Scientist: A tryptophan on a strand of the target, a LamG domain-containing protein from Cyclobacteriaceae, stands out where this minibinder sits.

The target sequence is: QSLIDHSGNGYHATLQSTANVEWVSGIEGLGLSLNGWANRFAKLPHQNGLEFTEKITISAWVRPNALHKGTIVSKADGNGFEFWLDSNGQLEFRLNRGNNGSQYRMRSTYNYSGDIGKWVHLAATFDGTTMRVFVNGQEDKSQSFTPFTIGTNSGDLVIGALGTIQRLNGSLDELRLYNRALDPAEILLLANG

The starting binder is: MEPIFELSFRWLKPVEEIPSDSGDPSQYRLTVEDKDGERRTYEVFVRRFPDGLTTYRPLEELS

Structure prediction before any mutation:
Amino acid sequence: QSLIDHSGNGYHATLQSTANVEWVSGIEGLGLSLNGWANRFAKLPHQNGLEFTEKITISAWVRPNALHKGTIVSKADGNGFEFWLDSNGQLEFRLNRGNNGSQYRMRSTYNYSGDIGKWVHLAATFDGTTMRVFVNGQEDKSQSFTPFTIGTNSGDLVIGALGTIQRLNGSLDELRLYNRALDPAEILLLANG
Amino acid sequence: MEPIFELSFRWLKPVEEIPSDSGDPSQYRLTVEDKDGERRTYEVFVRRFPDGLTTYRPLEELS
Repeated sequence: QSLIDHSGNGYHATLQSTANVEWVSGIEGLGLSLNGWANRFAKLPHQNGLEFTEKITISAWVRPNALHKGTIVSKADGNGFEFWLDSNGQLEFRLNRGNNGSQYRMRSTYNYSGDIGKWVHLAATFDGTTMRVFVNGQEDKSQSFTPFTIGTNSGDLVIGALGTIQRLNGSLDELRLYNRALDPAEILLLANG
Repeated sequence: MEPIFELSFRWLKPVEEIPSDSGDPSQYRLTVEDKDGERRTYEVFVRRFPDGLTTYRPLEELS
């Protein structure tokens, strides 16, 4: 089942289920319903255009069904990026390099346990030194590092899982990846659109 | 704002939802319009939740 990339780059993903896409009523129009099942996530083989080394923004509308470890999007294999919901209610944004992802991560002060069953706009940015996480267009937390680059890998972009684990139990819409750090006004625009 | 990757279903708009003639009260024919104005009709199972959420599971594309 093909999931169409609307960026114009042709990076279409494939749902790993043999069942058809399940839609959900979204903030506007429809959204993607995922349910944490073993094959209810999507993959796209490695694309050179998805090797973000300097800067990244990840944004999405997410509707969590429960507290769980649920991945919004990942491209991680010792290097790369991850953005996920943790079972304790925190968000985690992780930029892996050299298997040191635990050094290059940020966990939110926001807790999504209060938003189970609700659509929430979530975004994460990295500008080369500072990670920021945004909730409904408002900055939740920032964390600065000694400047670093994001490690690259030849692995799949995975939507709704980390590899084949930490499968999202919830719904997604308007998942976007950028090779720059969007500013707060741009994030707010995404959250209000 | 020009993303490198964008997965969005917001452009898919339900424009018509009518009961299926299958005999199953959970089945409907759903017509969806995409961002280009192209319409497709599906036989779907519909579930509605108290908080206003609706899910659609396509069974068959009819057009």

Colleague: That is target Trp23. The binder's fifth strand pairs with it, while its first strand pairs with target Glu174, Leu175 and Leu177. Every structure and outcome here is a computational estimate, not a measurement.

Scientist: Taking the starting binder as the reference, does M1L/Y42L/R57Y/P58V damage the interface?

Colleague: No, predicted binding holds, and the reference stays. Binder Val58 gains a backbone hydrogen bond with target Val21, and binder Tyr57 reaches target Asn20 and Glu22. However, binder positions 42 and 58 lose their packing against target Trp23, perhaps cancelling those gains.

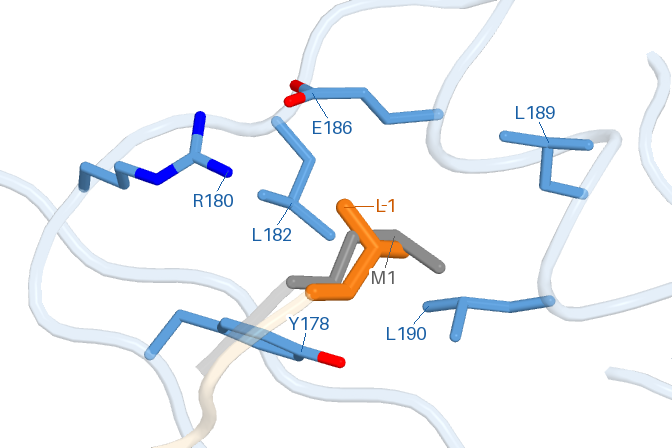
M1L near target Tyr178, Glu186 and Leu190, with the old side chain gray, the new orange and target residues blue. Dashes in these pictures mark polar contacts in a single prediction; a bond that most other predictions lack is treated as absent in the text.

Scientist: With W11H/P58V, would the binder hold on more firmly?

Colleague: Yes, it is predicted to, and this becomes the reference. Unlike proline, valine has a backbone NH to donate, and binder Val58 pairs with target Val21, this time keeping its contact with target Trp23. Binder His11 lacks the tryptophan's steady contact with target His6. Longer strand pairing plausibly helps, though neither substitution is tested alone.

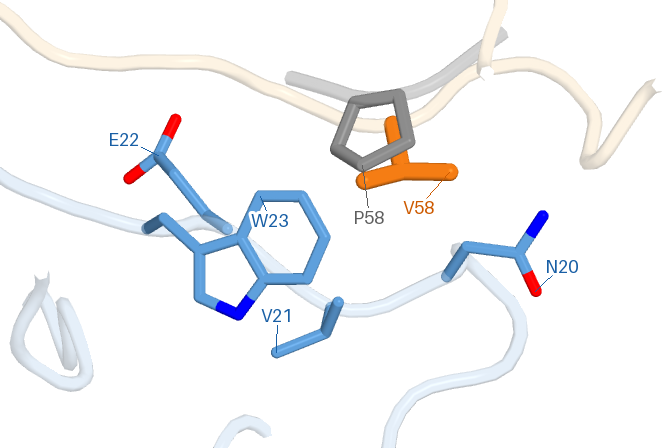
P58V beside target Asn20, Val21 and Trp23.

Scientist: Could E2D/I4L weaken the interaction?

Colleague: Unlikely; it is expected to stay similar, so the reference stands. Binder position 2 only grazes the target either way. Binder Leu4 loses contact with target Tyr11 and Tyr178 but keeps its backbone hydrogen bonds, which may matter more.

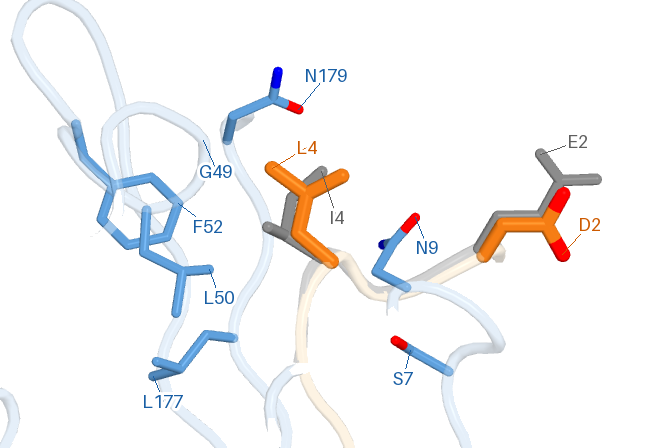
E2D/I4L with target Ser7, Phe52 and Leu177.

Scientist: Should I prioritize I4L/L7V?

Colleague: No particular reason; computed binding is about the same, and neither is kept. Binder Leu4 loses packing that includes target Phe52, and the shorter binder Val7 touches target Leu3 but no longer Ile159. With strand pairing intact, modest trimming seems tolerable.

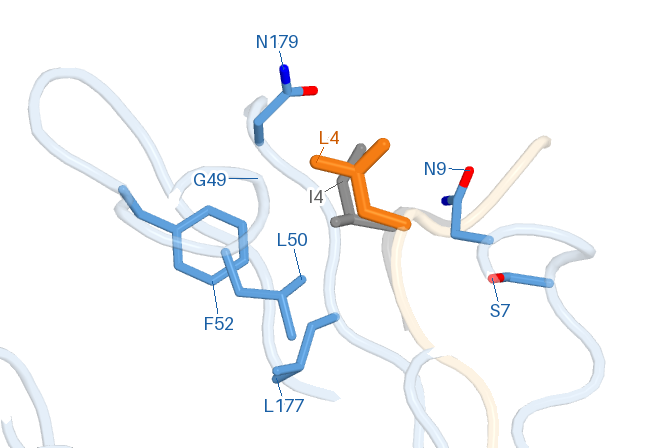
I4L near target Phe52, Leu177 and Asn179.

Scientist: Can you tell me whether F5I/K13E/Y42W/L53M damages the interface?

Colleague: Yes, predicted binding suffers greatly. Without its ring, binder position 5 loses target Asp5, Leu157, Ile159 and Leu175, though it gains Leu50. K13E reverses a charge and removes the salt bridge to target Glu28, while binder Met53 loses target Arg63. Any of these could contribute.

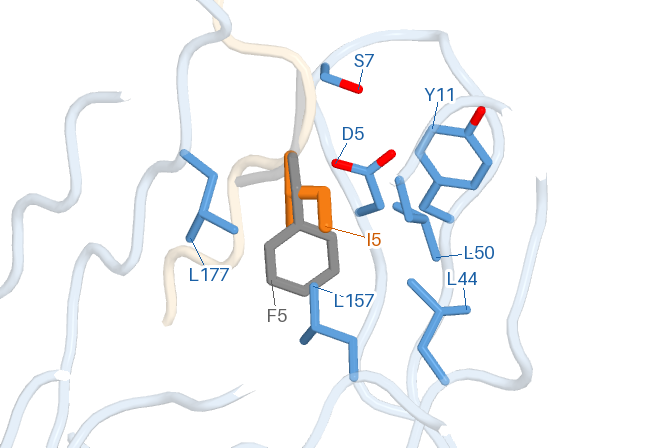
F5I among target Tyr11, Leu50 and Leu177.

Scientist: Would F5Y/Q27R/L53F/T54I give a firmer hold?

Colleague: Yes, the modelled hold is firmer, making this the reference. Binder Tyr5 keeps the phenylalanine's largely hydrophobic surroundings, and binder Phe53 lays a ring against target Val24 and Arg63. Binder Ile54, a good strand former, still pairs with target Ser25, while binder Arg27 makes no lasting contact. Their partners are unchanged, so the contacts don't explain the gain.

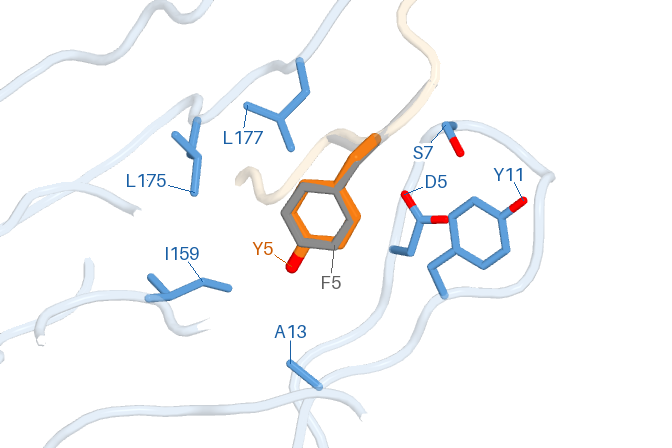
F5Y among target Tyr11, Ile159 and Leu175.

Scientist: Could Y5I/E6I weaken the interaction?

Colleague: Yes, it is predicted to. Isoleucine at binder position 5 again gives up target Leu157, Ile159 and Leu175. Binder Ile6 preserves the backbone bonds but cannot form glutamate's salt bridge to target Arg176. Either loss may be responsible.

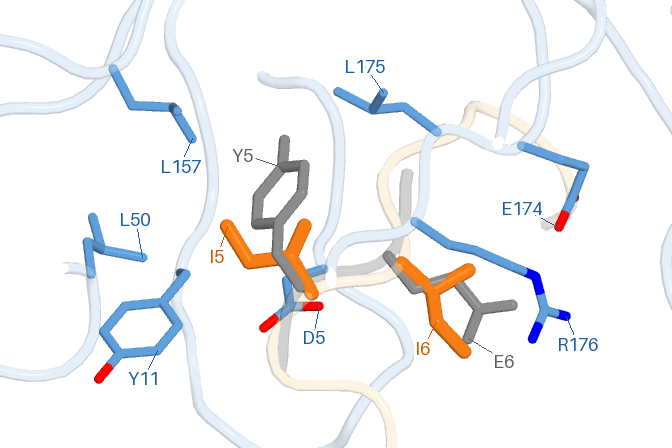
Y5I/E6I with target Tyr11, Leu175 and Arg176.

Scientist: Does E2K/Y5Q deserve priority?

Colleague: Not particularly; expected binding is similar, and the reference stays. Binder Lys2 only brushes the target. Binder Gln5 loses much of the ring's packing but hydrogen-bonds to the backbone of target Tyr11. That may compensate in a way isoleucine's side chain cannot.

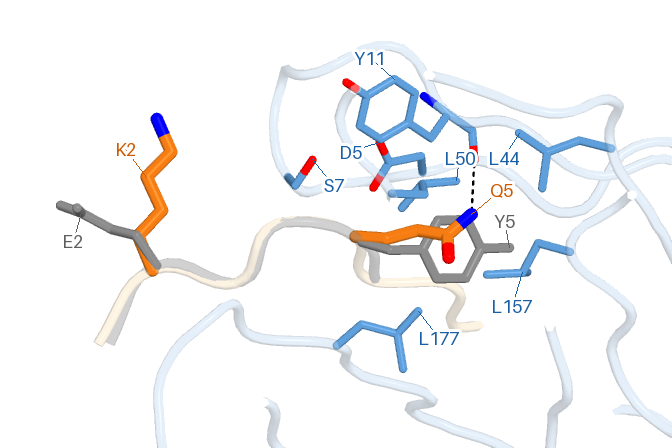
E2K/Y5Q with target Ser7, Tyr11 and Leu50.

Scientist: Does P14V/F53E harm the interface?

Colleague: Yes, computed binding suffers, although binder Glu53 gains a salt bridge with target Arg63 and binder Val14 still touches target Leu30. Binder Ile54 loses a hydrogen bond to target Ser25. Perhaps the new charge pair cannot repay the loss of the ring or of proline's rigidity.

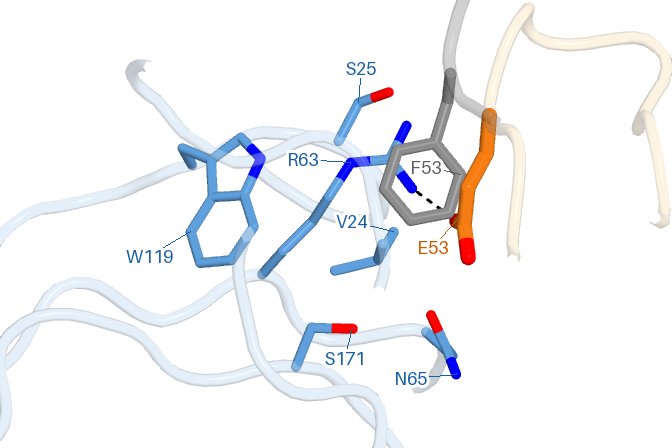
F53E beside target Val24, Ser25 and Arg63.

Scientist: With E2M/Y5M/R10L/L30R, would the binder grip more firmly?

Colleague: No, the predicted grip is far weaker. No reliable bound arrangement emerges, so the new contacts are unknown. Leucine cannot reproduce binder Arg10's salt bridges to target Glu28 and Glu174, and L30R might disturb the binder's fold, but both explanations are conjecture.

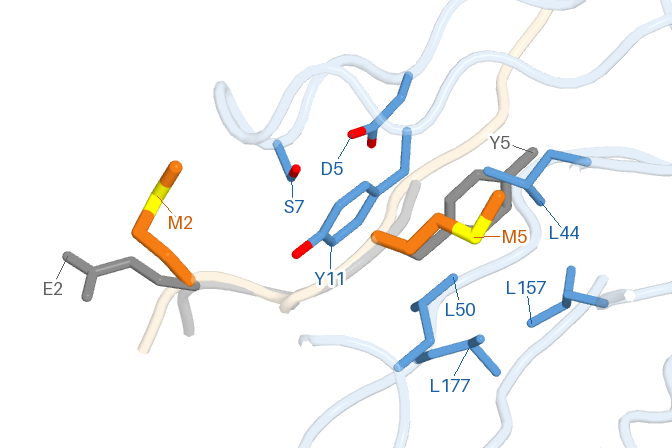
E2M/Y5M with target Tyr11, Leu157 and Leu177.

Scientist: Could P14A/I54R loosen the complex?

Colleague: Yes, weaker binding is expected. Binder Ala14 scarcely reaches target Leu30, against which proline rests, while binder Arg54 keeps the backbone bonds to target Ser25. Both rounds replacing binder Pro14 fare worse, suggesting it matters, though neither isolates it.

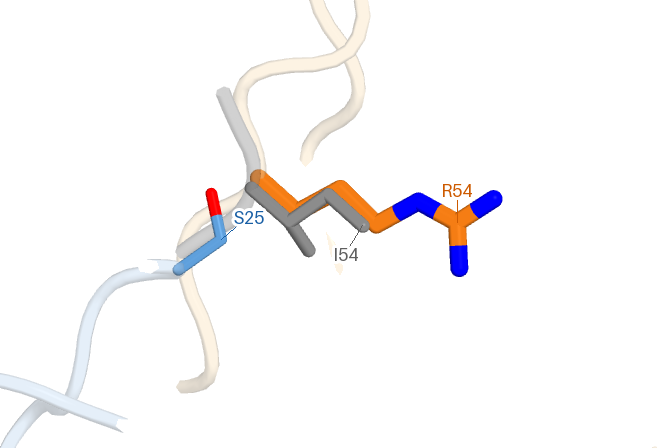
I54R beside target Ser25.

Scientist: Should I put Y5L/E6P/V32L/D36N high on my list?

Colleague: No, deprioritize it; predicted binding falls sharply. Binder Pro6 loses the hydrogen bonds to target Asp5 and His6 and the salt bridge to target Arg176. Lacking a backbone NH, proline probably suits this paired strand poorly. Binder Leu5 also loses target Ile159 and Leu175, so the blame may be shared.

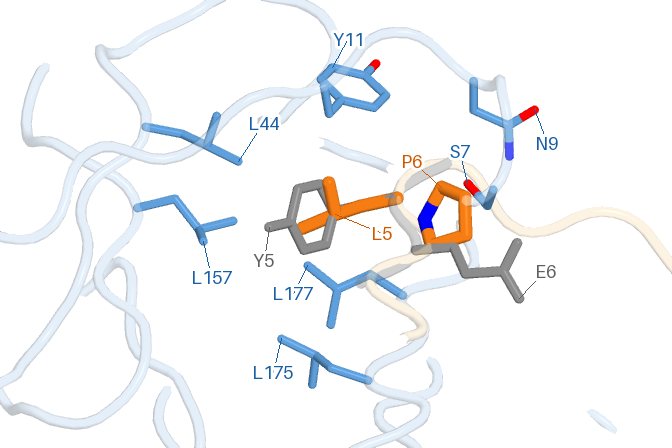
Y5L/E6P with target Ser7, Tyr11 and Leu175.

Scientist: Would L7E/F53L/T55L/Y56F damage the interface?

Colleague: Yes, modelled binding suffers severely. Binder Leu7 nestles against target Leu3 and Ile159; glutamate loses that packing and brings a negative charge near target Asp173. Repulsion is a plausible cause, although binder Leu55 also loses target Val24. Binder positions 53 and 56 keep their partners.

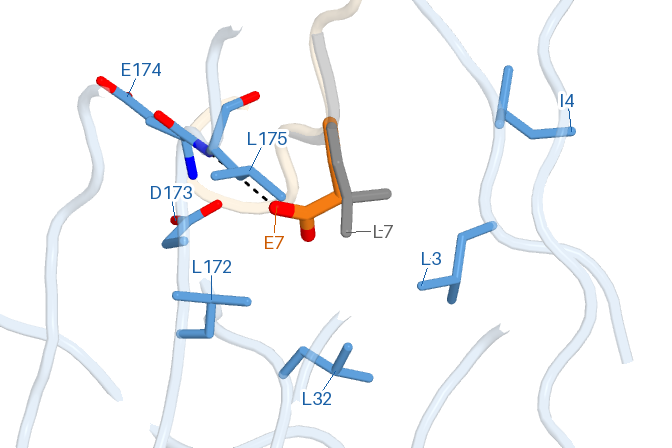
L7E near target Leu3, Asp173 and Leu175.

Scientist: Would L7V/F9Y/Y42N/L59N hold the target more tightly?

Colleague: No, less tightly, by prediction. Binder Val7 again loses target Ile159, a loss tolerated earlier. Binder Asn42 largely gives up target Trp23, whereas binder Tyr9 gains it and binder Asn59 adds a hydrogen bond to target Asn20. These mixed changes single out no cause.

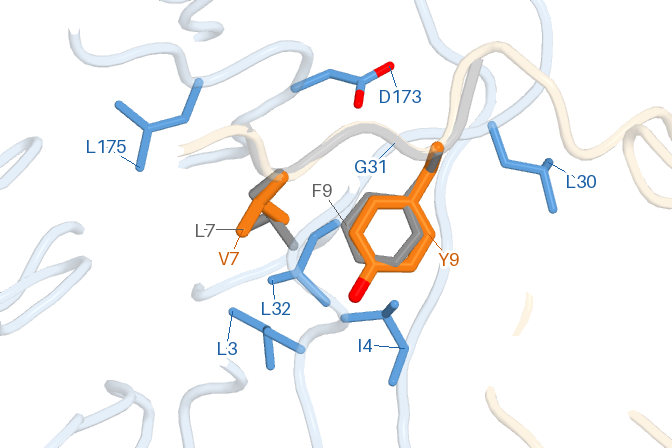
L7V/F9Y with target Leu3, Leu30 and Leu32.

Scientist: Could L7E/S8M weaken binding?

Colleague: Yes, a large drop is predicted. Binder Glu7 again sits near target Asp173 and loses Ile159, while binder Met8 lacks the serine's backbone hydrogen bond to target His6. The repeated result strengthens the inference that an acid is unwelcome at binder position 7.

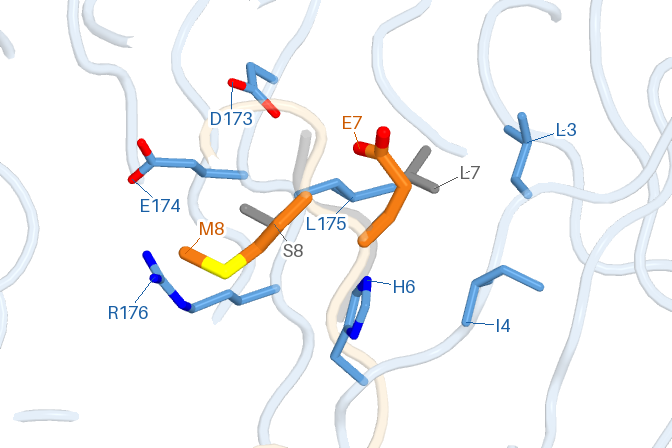
L7E/S8M with target His6, Asp173 and Glu174.

Scientist: Should I prioritize L7A/L30R/V32T/V58N?

Colleague: No, computed binding falls steeply. Binder Ala7 no longer reaches target Leu3 or Ile159, binder Thr32 only skims target Leu30, and binder Asn58 stops packing against target Val21 and Trp23. Binder positions 7 and 58 keep their backbone pairing, suggesting that pairing needs hydrophobic support.

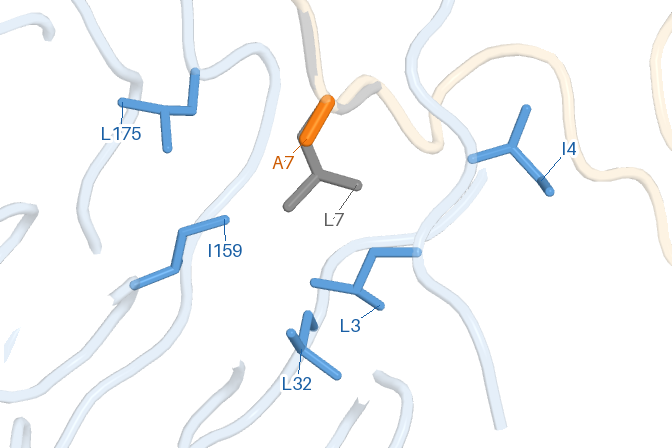
L7A near target Leu3, Ile159 and Leu175.

Scientist: Which design is best overall?

Colleague: The one combining W11H/P58V with F5Y/Q27R/L53F/T54I. It is predicted to bind far better than the start, with a confidently modelled interface.

Its sequence is: MEPIYELSFRHLKPVEEIPSDSGDPSRYRLTVEDKDGERRTYEVFVRRFPDGFITYRVLEELS

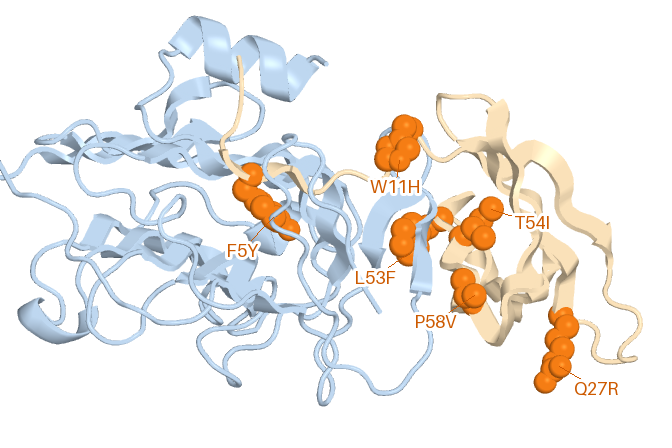
The final complex, with the target pale blue, the binder pale orange and substituted side chains as orange spheres.

Scientist: So what does this target want from a binder?

Colleague: The predictions favor two paired strands backed by hydrophobic side chains, though substitutions come in groups, so individual preferences are inferred. Along the binder's first strand, they favor isoleucine or leucine at 4, a ring at 5 (glutamine is tolerated), glutamate at 6 facing target Arg176, and leucine at 7. Beyond it, binder Phe9 and Pro14 cover target Leu30, and binder Arg10 meets target Glu28 and Glu174.

On the binder's fifth strand, they favor Phe53, Ile54 and Val58, with binder Tyr56 and Tyr42 against target Trp23. They disfavor designs carrying isoleucine at binder position 5, proline at 6, or glutamate or alanine at 7, and those that give up the salt bridges to target Glu28 or Arg176.